# Designing a minibinder against Bacteriovorax CheD

The target is the probable chemoreceptor glutamine deamidase CheD from Bacteriovorax.

Target sequence: MNENILCLNIGELIVTGDDVVISTTLGSCVSVCLYSSSKKTVGIIHYALPCFLENSEEGDDLRYGDRAIPILIEEMVKATKEPVTGLKAKIVGGANCFIRDSKGGLDDIGERNIEMAKKILKQFRIEIVGEHTGGDVGRKVLYYGLEGRLQVASLTKLE

Starting binder sequence: MSEEEILEAAKKAIKENLKGKEFKAQDGRKYRLLPNGKIEDEKGNKIKRMFLSYEPITKKFYIVP

All structures and effects here come from a prediction model, not from measurement, and real binding may differ.

Candidate 1. The binder receives Asp27Ala and Phe51Thr. Asp27 hydrogen-bonds through its backbone to target Arg63, while Phe51, on strand 4, nestles among target Gly27, Ala95, Cys97, Asp136, Val137, Gly138, Leu155 and Lys157. The variant shows a large loss in predicted affinity against the starting design, which remains the running best. The model cannot place it reliably. A small, polar threonine probably leaves the ring's pocket underfilled, although Asp27Ala may contribute.

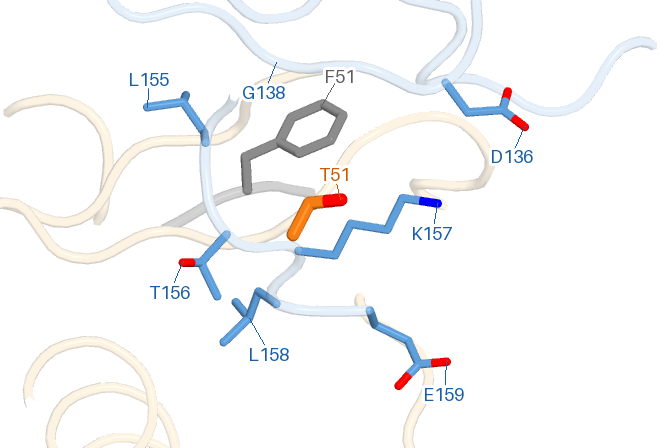
Phe51Thr overlaid on the earlier pose, with the old side chain gray, the new one orange, and target residues, including Asp136, Gly138 and Leu155, blue. In every panel, a dashed line is a polar contact in that particular model; the text follows the consensus of the predictions, so the two can differ.

Candidate 2. Leu7Ala and Lys15Arg both lie in binder helix 1. Leu7 grazes target Thr156; Lys15 rests against target Leu158, hydrogen-bonds to its backbone and forms a salt bridge with target Glu159. The swaps leave a stronger predicted binder, which becomes the running best. Ala7 still grazes Thr156, and Arg15 keeps the Leu158 contacts but lacks the salt bridge. Binder Glu3 takes over from Glu55 in pairing with target Lys140, and binder Glu4 gains a backbone hydrogen bond to Thr156. The helix may sit more snugly, but neither swap can be credited alone.

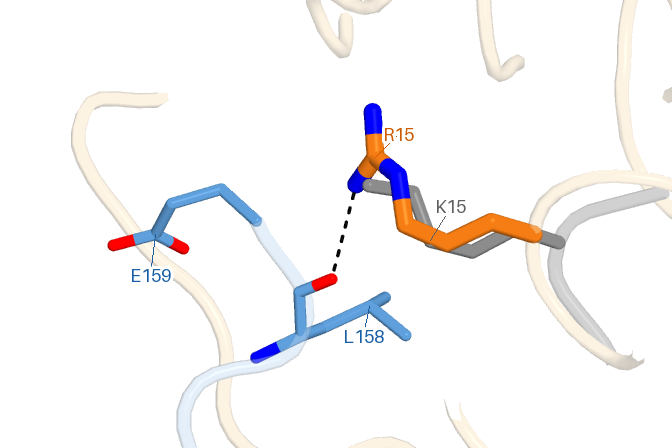
Lys15Arg with target Leu158 and Glu159.

Candidate 3. Arg49Glu accompanies Phe51Glu. Binder loop residue Arg49 hydrogen-bonds to the backbone of target Asn96 and Cys97 and forms a salt bridge with target Asp136; Phe51 fills its pocket. In our computational screen, the pair is predicted to weaken binding greatly. No dependable complex emerges. One carboxylate would face Asp136 and the other would enter a largely nonpolar pocket, so repulsion and the cost of burying charge are both plausible.

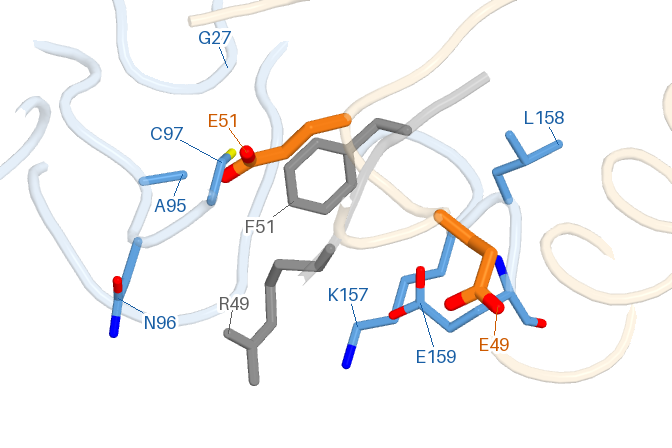
Arg49Glu and Phe51Glu overlaid on the earlier pose, near target Ala95, Asn96, Cys97 and Lys157.

Candidate 4. Glu8Asn and Ile14Gln change helix 1 residues that brush target Thr156 and Leu158, respectively. Predicted affinity falls. Neither new residue holds a steady target contact, and binder Glu3, Glu4 and Lys11 lose their polar links to target Lys140, Thr156 and Lys157, although binder Glu55 regains Lys140. Asparagine is a poor helix former and glutamine is less hydrophobic than isoleucine, so either could unsettle the helix.

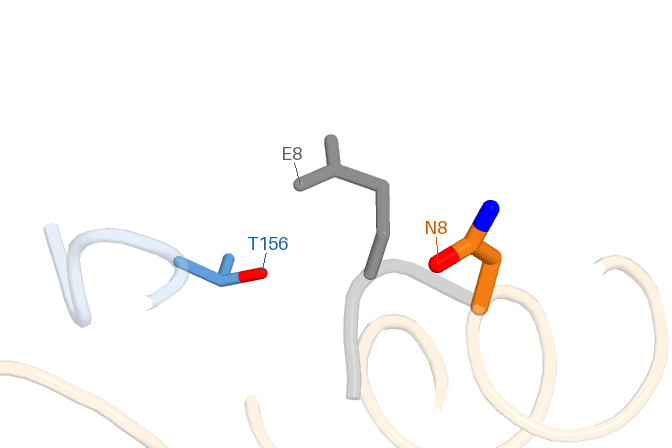
Glu8Asn with target Thr156.

Candidate 5. Glu3Ile is paired with Phe51Met. Binder Glu3 supplies the salt bridge to target Lys140, and Phe51 sits in the pocket by target Cys97 and Leu155. The swaps leave a much weaker predicted binder, with no trustworthy placement. Isoleucine cannot pair with lysine, and flexible methionine may be a poor substitute for a flat, rigid ring.

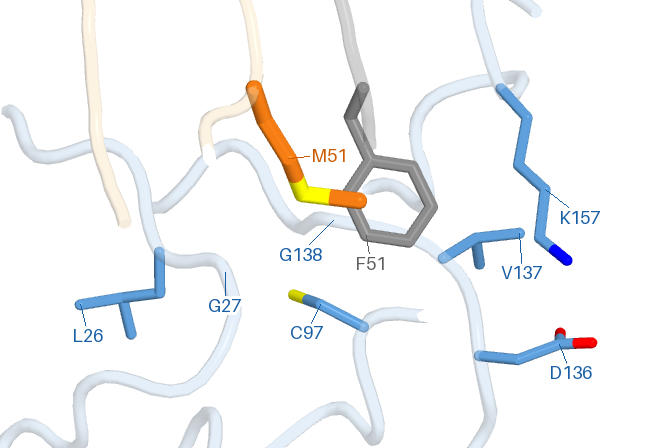
Phe51Met with target Gly27, Cys97, Asp136, Val137 and Gly138.

Candidate 6. The swaps are Ile47Leu and Ser53Asp. Binder loop residue Ile47 leans on target Phe98, and Ser53, on strand 4, lightly touches target Thr25 and Leu155. The screen predicts much weaker binding. Leu47 loses Phe98, while Asp53 hydrogen-bonds to Thr25 and forms a salt bridge with target Lys140. The binder shifts, and helix 1 trades its polar links for contacts with target Gln151, Val152 and Ala153. Attractive new bonds apparently need not compensate for a disturbed fit.

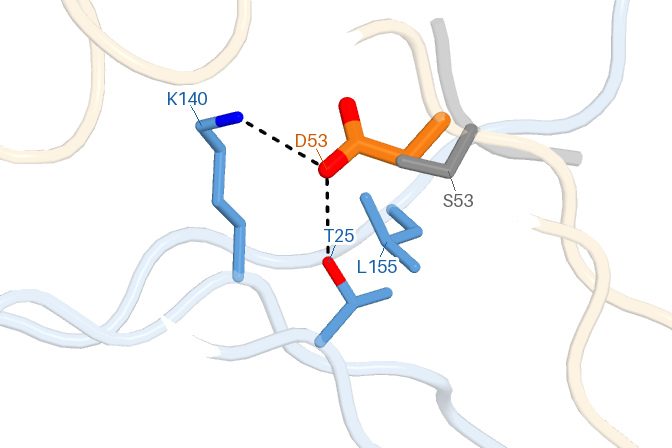
Ser53Asp with target Thr25, Lys140 and Leu155.

Candidate 7. Ala7Leu restores the starting residue at a binder position skimming target Thr156, and Arg49Gly removes the side chain reaching target Asn96 and Asp136. The variant shows a large drop in predicted affinity. The binder moves: Leu7 grazes target Ser154, and Gly49 bonds to the backbone of target Leu158 instead of Cys97. Since the starting design accommodates Leu7, a loop loosened by glycine is the likelier cause.

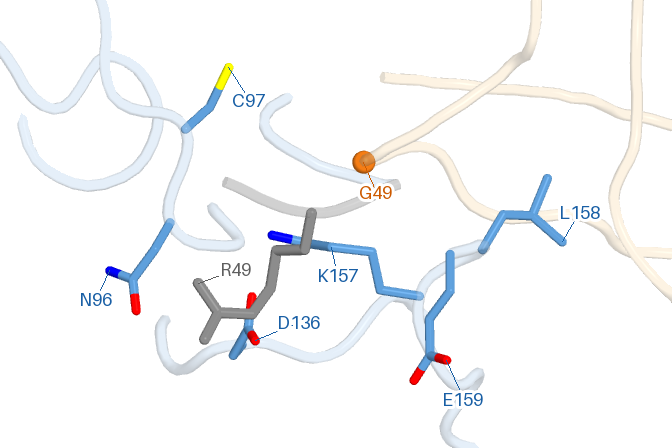
Arg49Gly with target Asn96, Cys97, Asp136 and Leu158.

Candidate 8. Ser53Phe and Val64Asn alter binder strands 4 and 5. Ser53 just reaches target Thr25 and Leu155, while Val64 lies against both. The swaps leave a far weaker predicted binder. Phe53 now presses on those two residues, Asn64 contacts target Leu26 instead, and binder Glu3 and Glu4 lose their links. The ring may crowd this patch, or the polar amide may replace valine poorly.

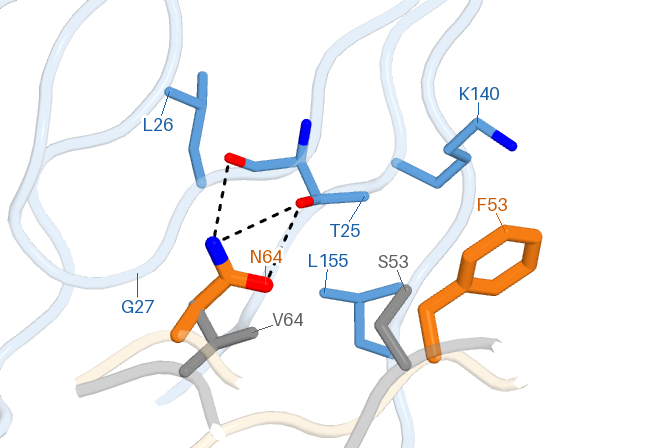
Ser53Phe and Val64Asn with target Thr25, Leu26 and Leu155.

Candidate 9. Tyr31Leu and Ile47Ala affect two binder neighbors of target Phe98: Tyr31, on strand 2, grazes it, and Ile47 rests against it. The screen predicts sharply weakened binding, and the binder's position becomes uncertain. Shrinking both side chains probably uncovers Phe98 and may also weaken the binder's own fold.

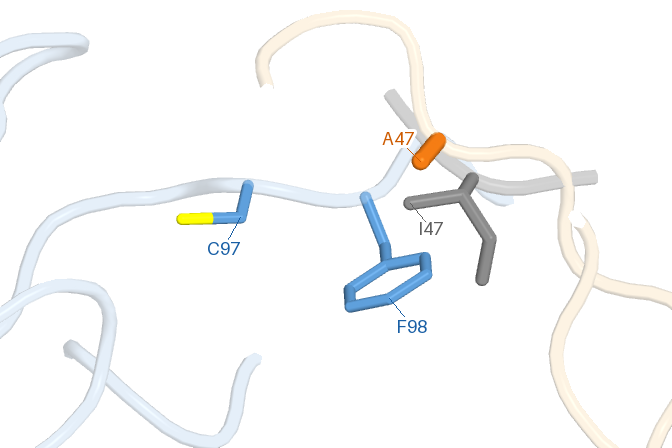
Ile47Ala with target Cys97 and Phe98.

Candidate 10. Glu4Tyr and Ala7Trp sit in helix 1, where Glu4 makes a backbone hydrogen bond to target Thr156 and Ala7 skims the same residue. Predicted affinity drops steeply, and no reliable arrangement is found. Two bulky rings may not fit where the helix approaches the target.

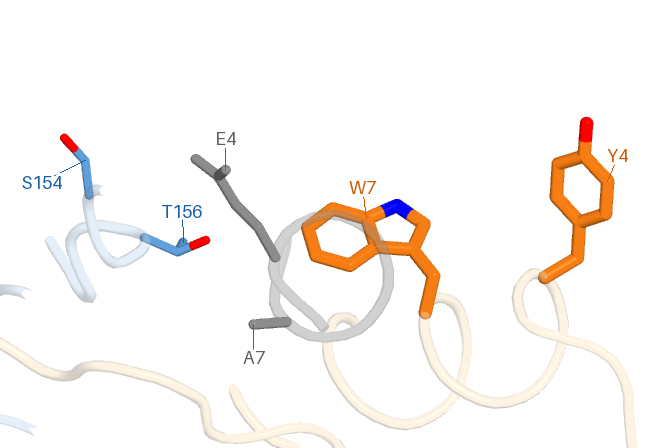
Glu4Tyr and Ala7Trp overlaid on the earlier pose, with target Ser154 and Thr156.

Candidate 11. Leu52Ser comes with Pro65Leu. Binder Leu52, on strand 4, and the terminal Pro65 make backbone-to-backbone hydrogen bonds with target Thr156 and Ser28, respectively. The swaps leave a much weaker predicted binder that the model cannot confidently seat. Backbone bonds do not require these side chains, so the contacts alone do not explain the result; local shape may suffer.

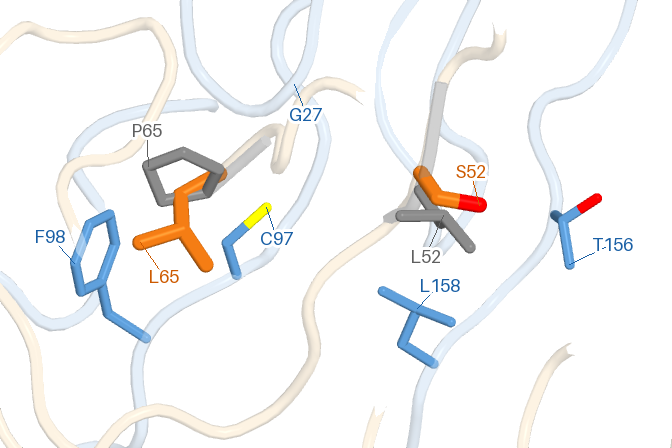
Leu52Ser and Pro65Leu with target Gly27, Phe98, Thr156 and Leu158.

Candidate 12. Ile14Phe joins Arg49Leu. Binder Ile14 brushes target Leu158, and Arg49 engages target Asn96, Cys97 and Asp136. The screen predicts weaker binding. Phe14 makes fuller contact with Leu158. Leu49 keeps the Cys97 backbone bond but loses the Asn96 hydrogen bond and the salt bridge, and binder Lys48 pairs with Asp136 instead. Leucine seems to preserve the loop's placement without replacing arginine's polar contribution, though Phe14 may share the cost.

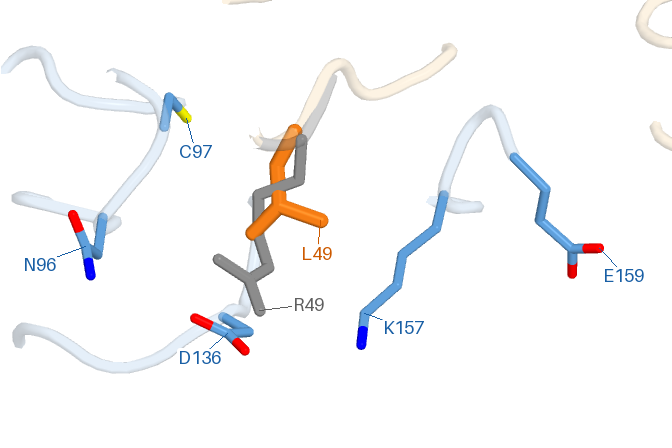
Arg49Leu with target Asn96, Cys97, Asp136 and Lys157.

Candidate 13. The swaps are Glu4Ile and Met50Glu. Binder Glu4 bonds through its backbone to target Thr156; loop residue Met50 lies against target Leu158 and makes backbone hydrogen bonds with it and Glu159. The variant suffers a large loss in predicted affinity and has no dependable placement. A carboxylate probably suits neither nonpolar Leu158 nor acidic Glu159, and the branched isoleucine may strain the helix.

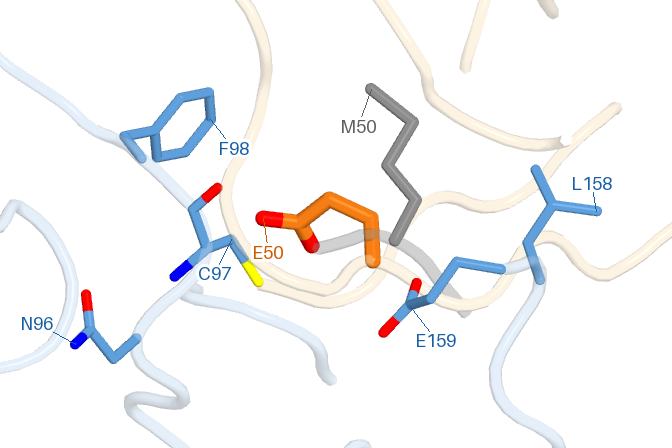
Met50Glu overlaid on the earlier pose, with target Cys97, Leu158 and Glu159.

Candidate 14. Lys48Met and Met50Lys exchange side chains within the binder's loop. Lys48 bonds to the backbone of target Cys97 and contacts target Phe98 and Ile99, while Met50 covers target Leu158. The exchange leaves a far weaker predicted binder, its position unresolved. Both charges at position 50 have now accompanied large losses, suggesting a nonpolar preference, although neither is tested alone.

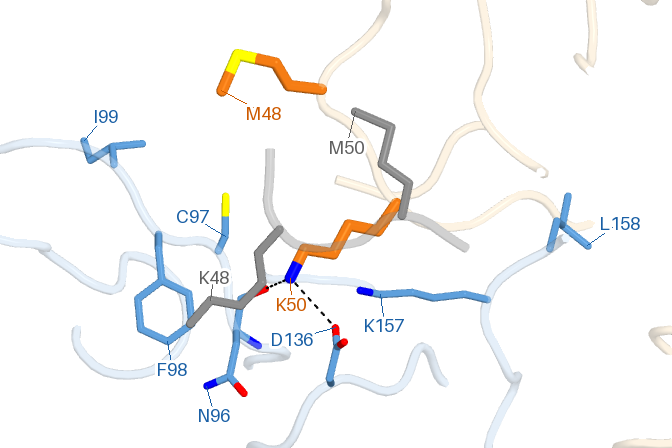
Lys48Met and Met50Lys with target Cys97, Phe98, Ile99 and Leu158.

Candidate 15. Arg15Met is combined with Ile39Ser. Binder Arg15 touches target Leu158 and hydrogen-bonds to its backbone, and Ile39, on strand 3, just reaches it. The screen predicts stronger binding, making this the running best. Met15 gives up the hydrogen bond but lies against both Leu158 and Glu159, while Ser39 has no lasting target contact. Binder Asp27 and Ser53 recover contacts with target Arg63 and Leu155. Nonpolar contact may serve position 15 better than charge, though Ser39 could also contribute.

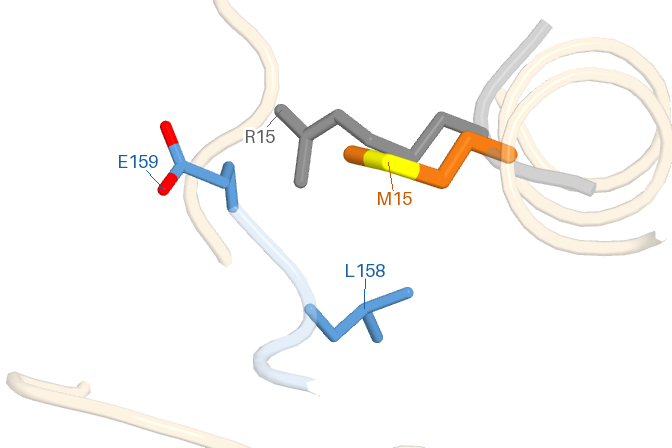
Arg15Met with target Leu158 and Glu159.

Candidate 16. Lys46Glu accompanies Phe51Met. Binder loop residue Lys46 grazes target Ile99, and Phe51 occupies its usual pocket. Predicted affinity falls sharply, with no reliable complex. Methionine at position 51 has now fared badly with two different partner swaps, which points to the missing ring.

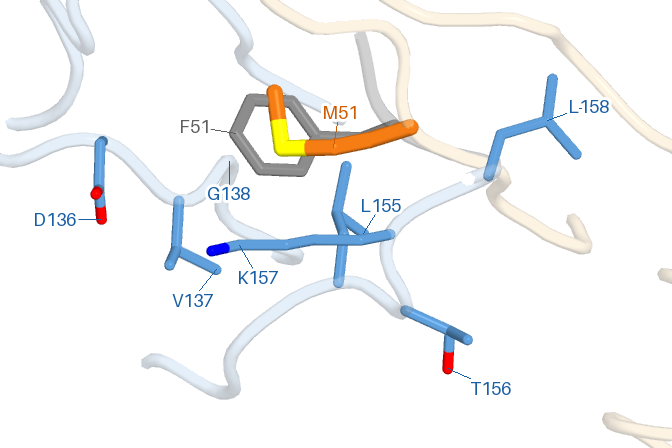
Phe51Met with target Asp136, Val137, Gly138 and Leu155.

Candidate 15 is the best overall. It carries Leu7Ala, Lys15Met and Ile39Ser relative to the start, has a confidently modelled interface, and is predicted to bind more strongly.

Final binder sequence: MSEEEIAEAAKKAIMENLKGKEFKAQDGRKYRLLPNGKSEDEKGNKIKRMFLSYEPITKKFYIVP

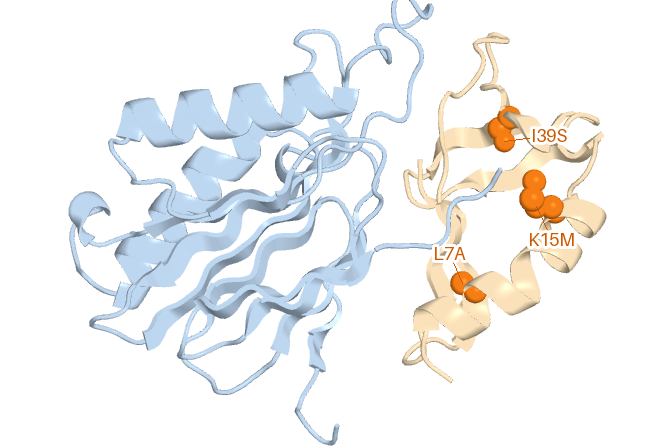
The final complex, with the target pale blue, the binder pale orange, and side chains that differ from the start as orange spheres.

The predictions favor an interface centered on binder positions 47 to 53, though paired swaps make each preference an inference. Phenylalanine at 51 fills the pocket around target Cys97, Val137 and Leu155. Arginine at 49 complements target Asp136, methionine at 50 covers target Leu158, and isoleucine at 47 meets target Phe98. Binder positions 48, 49, 50, 52 and 65 supply backbone hydrogen bonds, so their local shape is worth preserving.

Around this center, the predictions favor a small residue at binder position 7, methionine at 15, serine at 53, valine at 64, and glutamates at 3 and 55 near target Lys140. They disfavor replacing the ring at 51, putting glycine or an acid at 49, placing charge at 50, and adding bulky rings where helix 1 meets target Thr156.